# Reading a nanobody interface on a thioredoxin-like fold

The surface this nanobody covers spans the target's N-terminal loop, a short helix, hydrophobic strand residues and a glycine-containing turn. The target is a thioredoxin-like fold domain-containing protein from Actinomycetota.

Target sequence: MSSYLLDKESEELLIAVIKNDCPTCQLLIPTLDNLGKAGKVTVVLQDEIDFPSEADWVIDDKELEVSWNLNLDSVPTLLHFKNGREIERTVGWSREEWRKITGDSTLGDDLPEFKPG

Starting nanobody: QVQLQESGGGLVQAGGSLRLSCAASGRIGGILTMGWFRQAPGKEREFVAAINLIGRKTYDADSVKGRFAISRDNAKNTVYLQMNSLKPEDTAVYYCAADTSLWLSVDPNEWDYWGQGTQVTVSS

Predicted structure:
């Protein structure tokens, strides 16, 4: 039996994890908001960071349970899940890496090429 | 490496309520999904409810929809099954399950971790 309740809709899922006292995370907030509104990313907030959207794709993780279960050790982190399993992650901001993972070749035109997490 | 411990089972009259708890311990990093299955005597283990720990989305089997609700509390890796309007046909051993995949499957063989089960008996 191969019937799944959550869609294999999670065939491709991107998760970005951020927190307030993280300069790179702050830099990425508008980019993440646009990606989320476009249905491309789920954003996980580790604390009281001021994120502009309140939506199903914005996850309150002030208790850090999600972060713990994702084995997070730094932020920002972009995680890529395919077929229910994590296949890659990248820490910090890299325009090239984020474009590759998101499939958005215009992403971050207004951001630096690289900013560590 | 993950241990799941159910509690809250017991004997209850039809129409009554119970709340089951499942606490995960051990090497719980990587657990992304938790859920409940049940097994009545002579039957196969069947899906009851599950929760995606990332998106906090929940799913219920049709047979319990509107009567049972899965949730989790602020304590790490603990889920609950609130069972209301209980019927004799809900009598079963209820098992907590957990998995490292984001996918929710009704197939018990797709779940990696299991508790020992807690008996729920609903009398007429």
């Amino acid at each position: 039996m191969s019937s799944y309740l959550l869609d294999k809709e999670s065939e491709e899922l991107l998760i970005a994890v951020i927190k307030n006292d993280c300069p790179t995370c702050q830099l990425l907030i508008p980019t993440l908001d646009n990606l989320g509104k476009a249905g491309k990313v789920t954003v996980v907030l580790q604390d009281e960071i001021d994120f502009p959207s309140e939506a199903d794709w914005v996850i309150d993780d002030k208790e850090l349970e999600v972060s713990w279960n994702l084995n997070l050790d730094s932020v920002p982190t972009l995680l890529h899940f395919k077929n229910g399993r994590e296949i890659e992650r990248t820490v910090g901001w890299s325009r090239e890496e984020w474009r590759k993972i998101t499939g958005d070749s215009t992403l971050g035109d207004d951001l630096p090429e690289f900013k560590p997490g | 490496q993950v241990q799941l411990q159910e509690s809250g089972g017991g004997l209850v009259q039809a129409g009554g309520s119970l709340r089951l708890s499942c606490a995960a311990s051990g090497r719980i990093g990587g657990i992304l999904t938790m859920g409940w299955f049940r097994q009545a005597p002579g039957k196969e283990r069947e899906f009851v409810a599950a929760i995606n720990l990332i998106g906090r989305k929940t799913y219920d089997a049709d047979s319990v929809k509107g009567r049972f609700a899965i949730s989790r509390d602020n304590a790490k890796n603990t889920v609950y099954l609130q069972m209301n309007s209980l019927k004799p046909e809900d009598t079963a051993v209820y098992y907590c399950a957990a998995d490292t995949s984001l996918w929710l499957s009704v197939d018990p063989n797709e779940w990696d971790y299991w508790g020992q089960g807690t008996q729920v008996t609903v009398s007429s």

All structures and outcomes here come from computed predictions, and none is measured. Numbering is sequential along each chain, without an antibody scheme.

Initially, the binder's CDR1 loop meets the helix at target Trp68 and Asn69, CDR2 reaches target Ile15 and Leu70, and CDR3 lies between the N-terminal loop and the turn at target Gly84. Each trial mutates the template, the best binder so far.

## CDR3, the N-terminal loop and the turn

How would W103L change the binder's engagement with the target? It strengthens predicted engagement and enters the template. Leucine keeps tryptophan's contacts with target Asn83 and Gly84 and adds Leu5, suggesting that a smaller, flexible hydrophobe fits better between loop and turn.

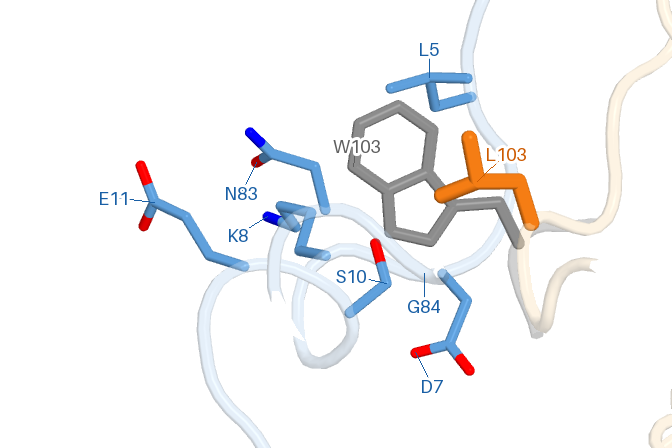
W103L, with the old side chain gray, the new one orange, and target residues including Leu5, Asn83 and Gly84 blue. Only one of the repeated predictions is pictured each time, with dashes for its possible hydrogen bonds; the text goes by what most predictions agree on, which may be fewer bonds.

If L104I+V106T were made, would binding suffer? No, predicted binding improves, and both mutations are kept. Binder position 104 gives up its packing and backbone hydrogen bond with target Leu6, while position 106 leaves target Tyr4 and Leu6. Those losses do not explain the gain, though new hydrogen bonds to the target helix may contribute.

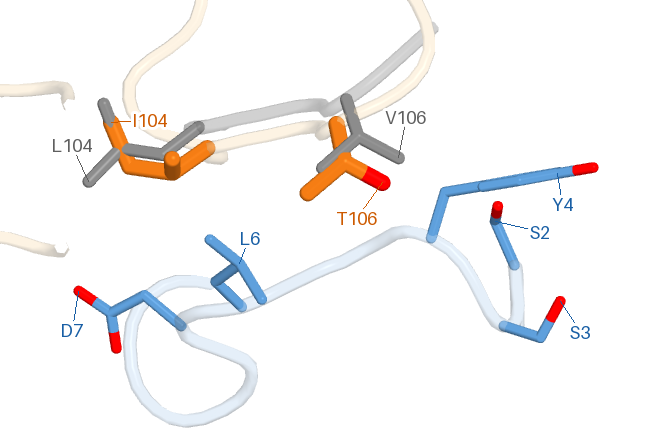
L104I+V106T beside target Ser3, Tyr4 and Leu6.

What's the binding outcome of S101V+L102F? A large predicted reduction, so the template stays. Binder Ser101 only grazes the turn, whereas Leu102 rests against target Phe81 and bonds to the Gly84 backbone. The mutant cannot be placed reliably on the target, leaving the cause uncertain.

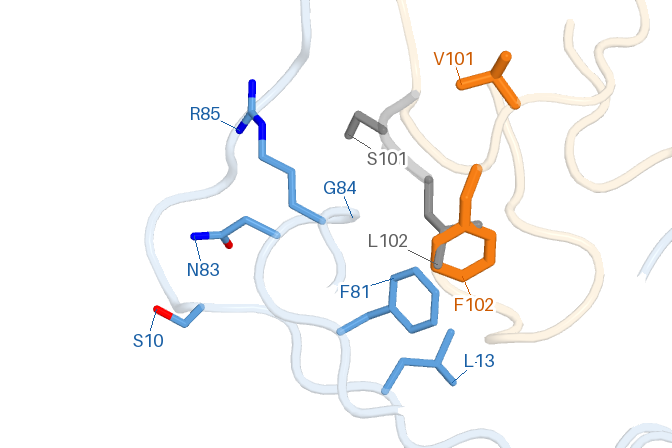
S101V+L102F near target Phe81, Gly84 and Arg85.

## The helix and the turn

How would I28T+G55T change engagement? It strengthens modelled engagement, and both join the template. Binder Thr28 trades packing against target Trp68 for a hydrogen bond, which its hydroxyl makes possible. Binder Thr55 merely brushes the target, but neighbouring Arg56 gains a bond to the backbone of target Asp60. Either mutation could be responsible.

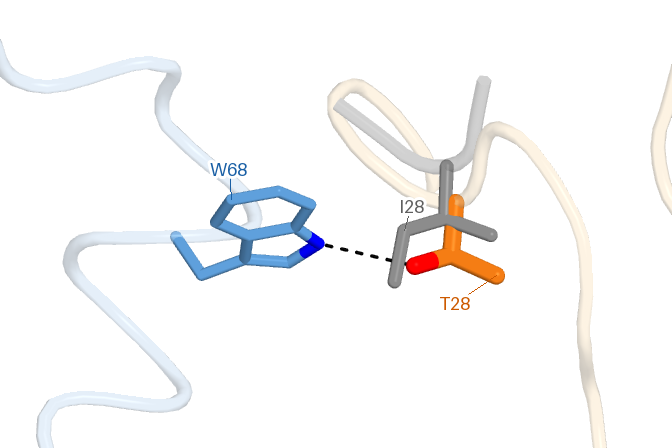
I28T beside target Trp68.

If L32V+S101R were made, would binding suffer? Yes, predicted binding suffers badly, and the pair is dropped. The shorter valine loses leucine's packing against target Asn69 and Phe81. Arginine reaches target Arg85, but brings two positive charges together. Both effects plausibly hurt.

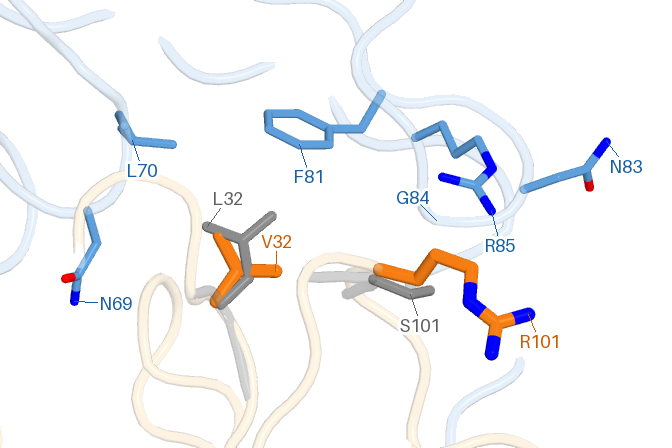
L32V+S101R with target Asn69, Phe81 and Arg85.

What's the binding outcome of Y59S+S101I? No meaningful shift is predicted, so the template stands. Binder Ser59 keeps target Leu6 but loses Asp7, while binder Ile101 settles against target Gly84 and Arg85. The loss and gain may cancel.

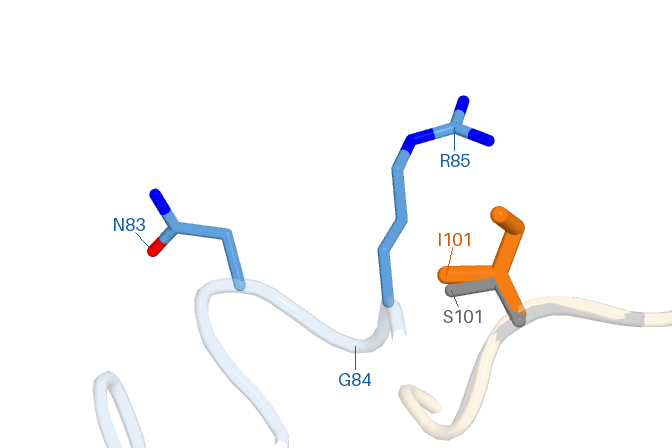
S101I beside target Asn83, Gly84 and Arg85.

How would T28I+L103Y change engagement? It greatly weakens predicted engagement and is discarded. Isoleucine cannot make threonine's hydrogen bond to target Trp68. Tyrosine bonds to the backbone of target Ser10, but forfeits leucine's packing against Ser10 and Glu11.

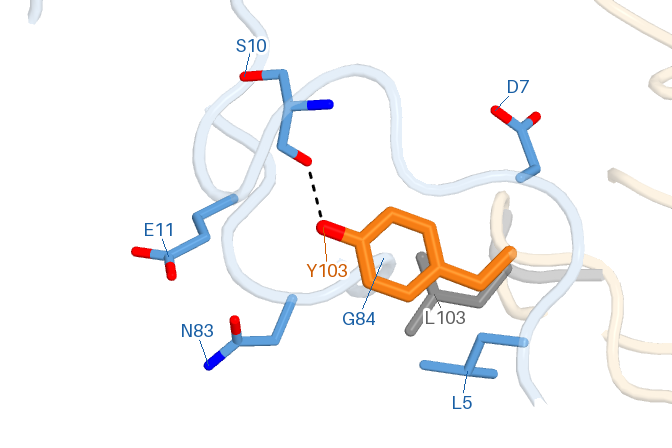
L103Y among target Leu5, Ser10, Glu11 and Asn83.

If T28Y+T55D were made, would binding suffer? No, it is expected to hold steady, and the template is unchanged. The bond to target Trp68 disappears, and binder position 55 remains peripheral. A new salt bridge from binder Arg56 to target Glu65 may compensate, so the lost bond appears dispensable here.

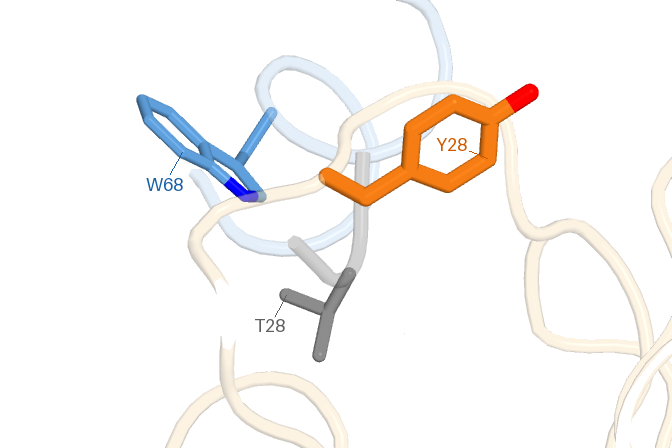
T28Y near target Trp68.

What's the binding outcome of T28I+L103W? A predicted reduction, so these starting residues are not restored. Packing replaces the hydrogen bond to target Trp68, and tryptophan misses target Ser10 and Glu11. Tyrosine loses the same packing, suggesting that rigid rings suit this spot less well than leucine.

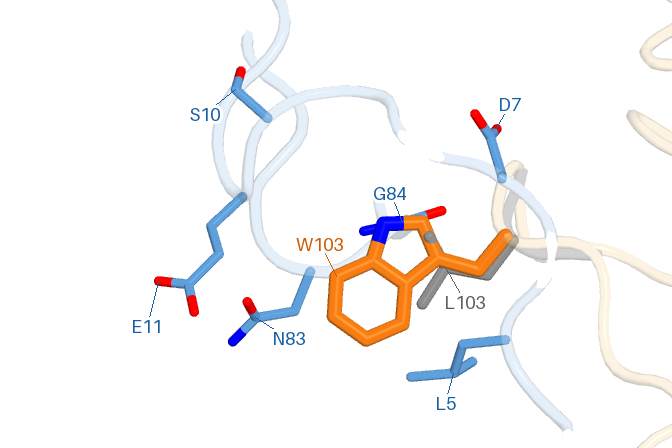
L103W among target Leu5, Ser10, Glu11 and Gly84.

How would T28W+I31S change engagement? It weakens computed engagement, and neither is kept. Tryptophan lies against target Trp68 and Asn69 without threonine's hydrogen bond, while binder position 31 stays in glancing contact. Binder Gly30 and Asn77 lose their bonds to target Asn69, perhaps because CDR1 shifts.

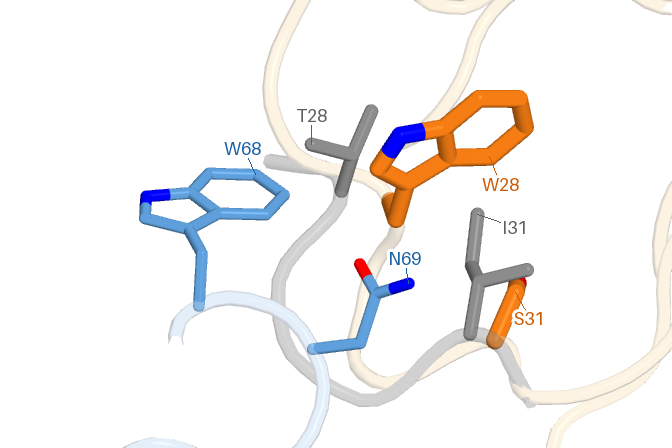
T28W+I31S beside target Trp68 and Asn69.

## The strands and the length of CDR3

If R56K+L102F were made, would binding suffer? Yes, predicted binding falls sharply, and the template stays. Lysine keeps target Ile59 but loses arginine's bond to the Asp60 backbone. Phenylalanine retains leucine's contacts and adds target Leu13. Both designs carrying L102F fare very poorly, which casts suspicion on the ring without isolating it.

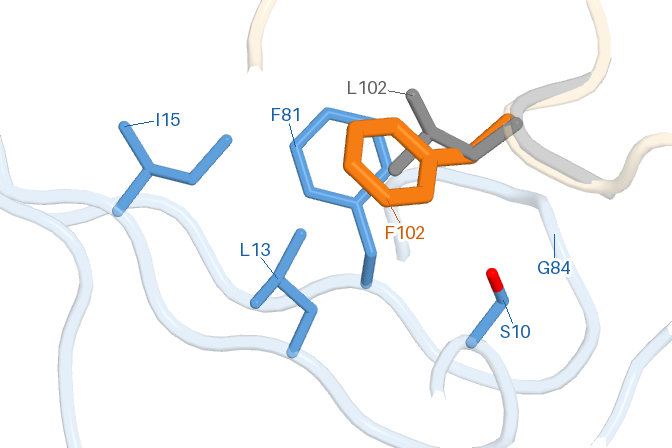
L102F with target Leu13, Phe81 and Gly84.

What's the binding outcome of E110D? No meaningful predicted shift, and it is not adopted. The side chain shortens but keeps its charge, and neither version makes lasting contact with the target.

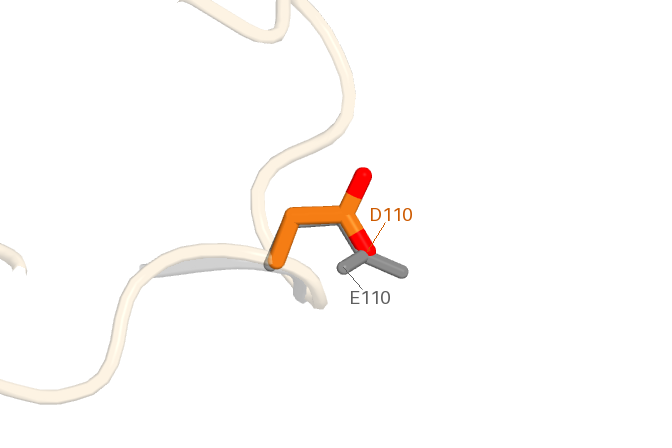
E110D, with no target residue near enough to draw.

How would L102P+D107W change engagement? It weakens modelled engagement and is set aside. Proline still touches target Phe81 and Gly84, but the backbone bond to Gly84 vanishes, a plausible cost of a residue with no amide hydrogen. Binder position 107 contacts target Tyr4 either way.

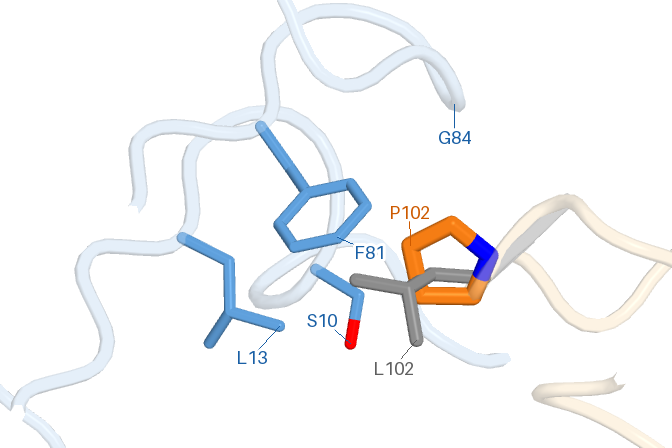
L102P near target Leu13, Phe81 and Gly84.

If I54L+L103R were made, would binding suffer? Yes, it is predicted to suffer, so neither carries forward. Binder Leu54 keeps target Ile15 and Leu70 but loses Val66. Binder Arg103 loses target Ser10, Glu11 and Gly84, and sits near target Arg85, where repulsion is likely.

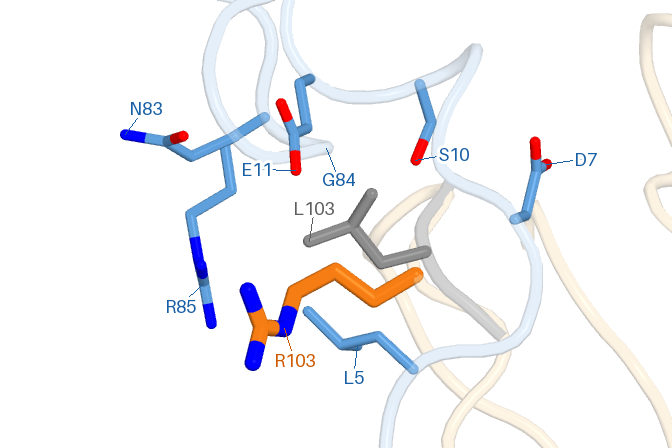
L103R with target Leu5, Asn83 and Arg85.

What's the binding outcome of I104V+D107L? Essentially no predicted change, leaving the template in place. In this comparison, both isoleucine and valine pair their backbone with target Leu6, and valine also touches Asp7. Binder position 107 keeps target Tyr4, so these contacts seem tolerant of the swaps.

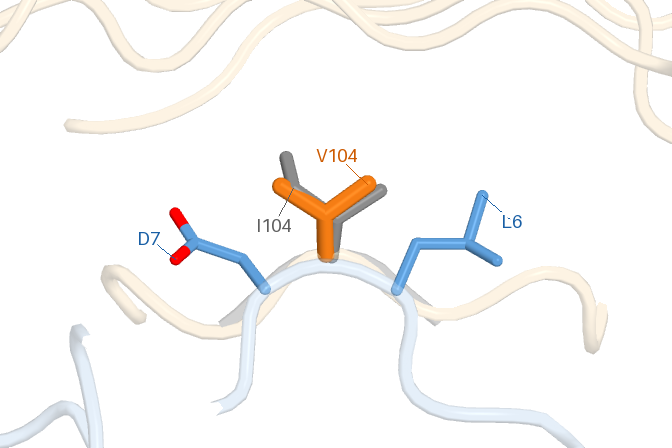
I104V beside target Leu6 and Asp7.

How would S101L+E110D change engagement? It strengthens predicted engagement, giving a new template. Where serine skims the turn, leucine nestles against target Tyr4, Gly84 and Arg85, bridging loop and turn. Since E110D alone is neutral, leucine probably drives the gain, although binder Asp110 now touches target Tyr4 and may help.

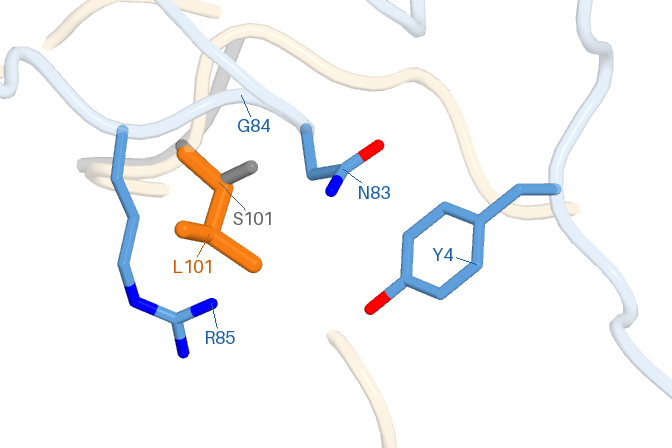
S101L among target Tyr4, Gly84 and Arg85.

## Around target Asn69

If L32V+L103W were made, would binding suffer? Yes, computed binding declines, and the template holds. Valine again falls short of target Phe81 and only brushes Asn69. Tryptophan exchanges target Tyr4 and Ser10 for Leu5, while binder Ile104 loses a backbone bond to that same leucine.

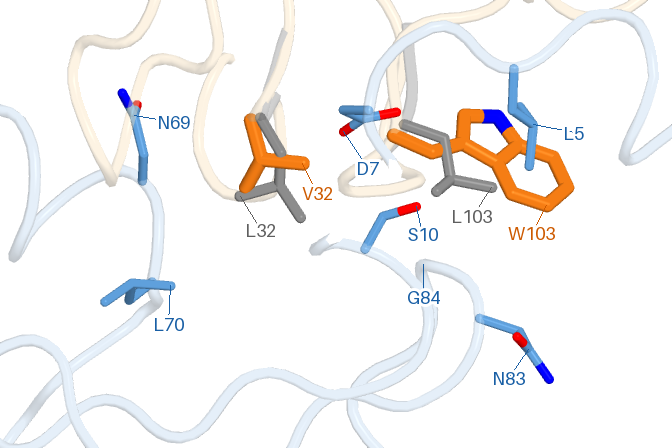
L32V+L103W with target Leu5, Ser10, Asn69 and Asn83.

What's the binding outcome of L53G+T100L? A predicted reduction, so neither is retained. Binder position 53 touches the helix only lightly, and position 100 has no stable contact before or after. Yet CDR1 loses its bond to target Trp68 and its bonding to Asn69 changes. Glycine's flexibility or missing side chain may unsettle the neighbouring loop.

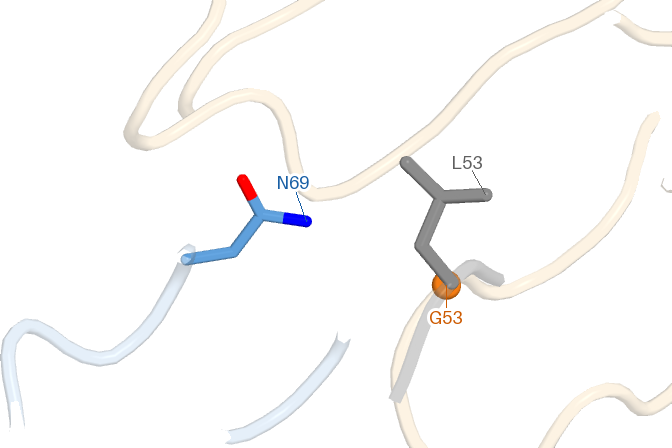
L53G near target Asn69.

## The whole interface

The best design carries I28T+G55T+S101L+W103L+L104I+V106T+E110D. Its interface is confidently modelled, and its predicted binding is far better than the starting nanobody's.

Final nanobody: QVQLQESGGGLVQAGGSLRLSCAASGRTGGILTMGWFRQAPGKEREFVAAINLITRKTYDADSVKGRFAISRDNAKNTVYLQMNSLKPEDTAVYYCAADTLLLISTDPNDWDYWGQGTQVTVSS

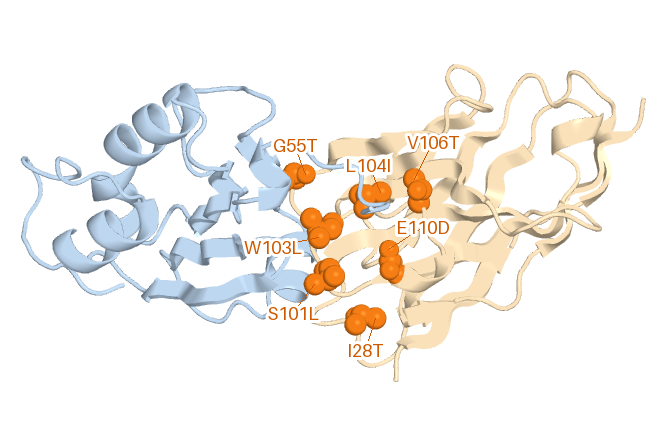
The final complex, with the target pale blue, the binder pale orange and side chains that differ from the start as orange spheres.

In CDR3, the predictions favor leucines at binder positions 101 to 103, covering target Tyr4, Ser10, Phe81 and the turn. Backbone hydrogen bonds hold this loop, linking binder Leu102, Ile104 and Thr106 to target Gly84, Leu5 and Ser3, respectively.

At the helix and strands, they favor hydrophobes with sufficient reach: binder Leu32 against target Phe81, and binder Ile54 against target Ile15, Val66 and Leu70. Polar contacts surround these, including binder Thr28 with target Trp68, binder Arg56 with target Asp60 and Asp61, and hydrogen bonds to target Asn69.

The predictions disfavor aromatic rings at binder positions 102 and 103, proline at 102, valine at 32, and arginine near target Arg85. Most of these warnings rest on paired mutations; the preference for leucine over tryptophan at 103 is the one shown in isolation.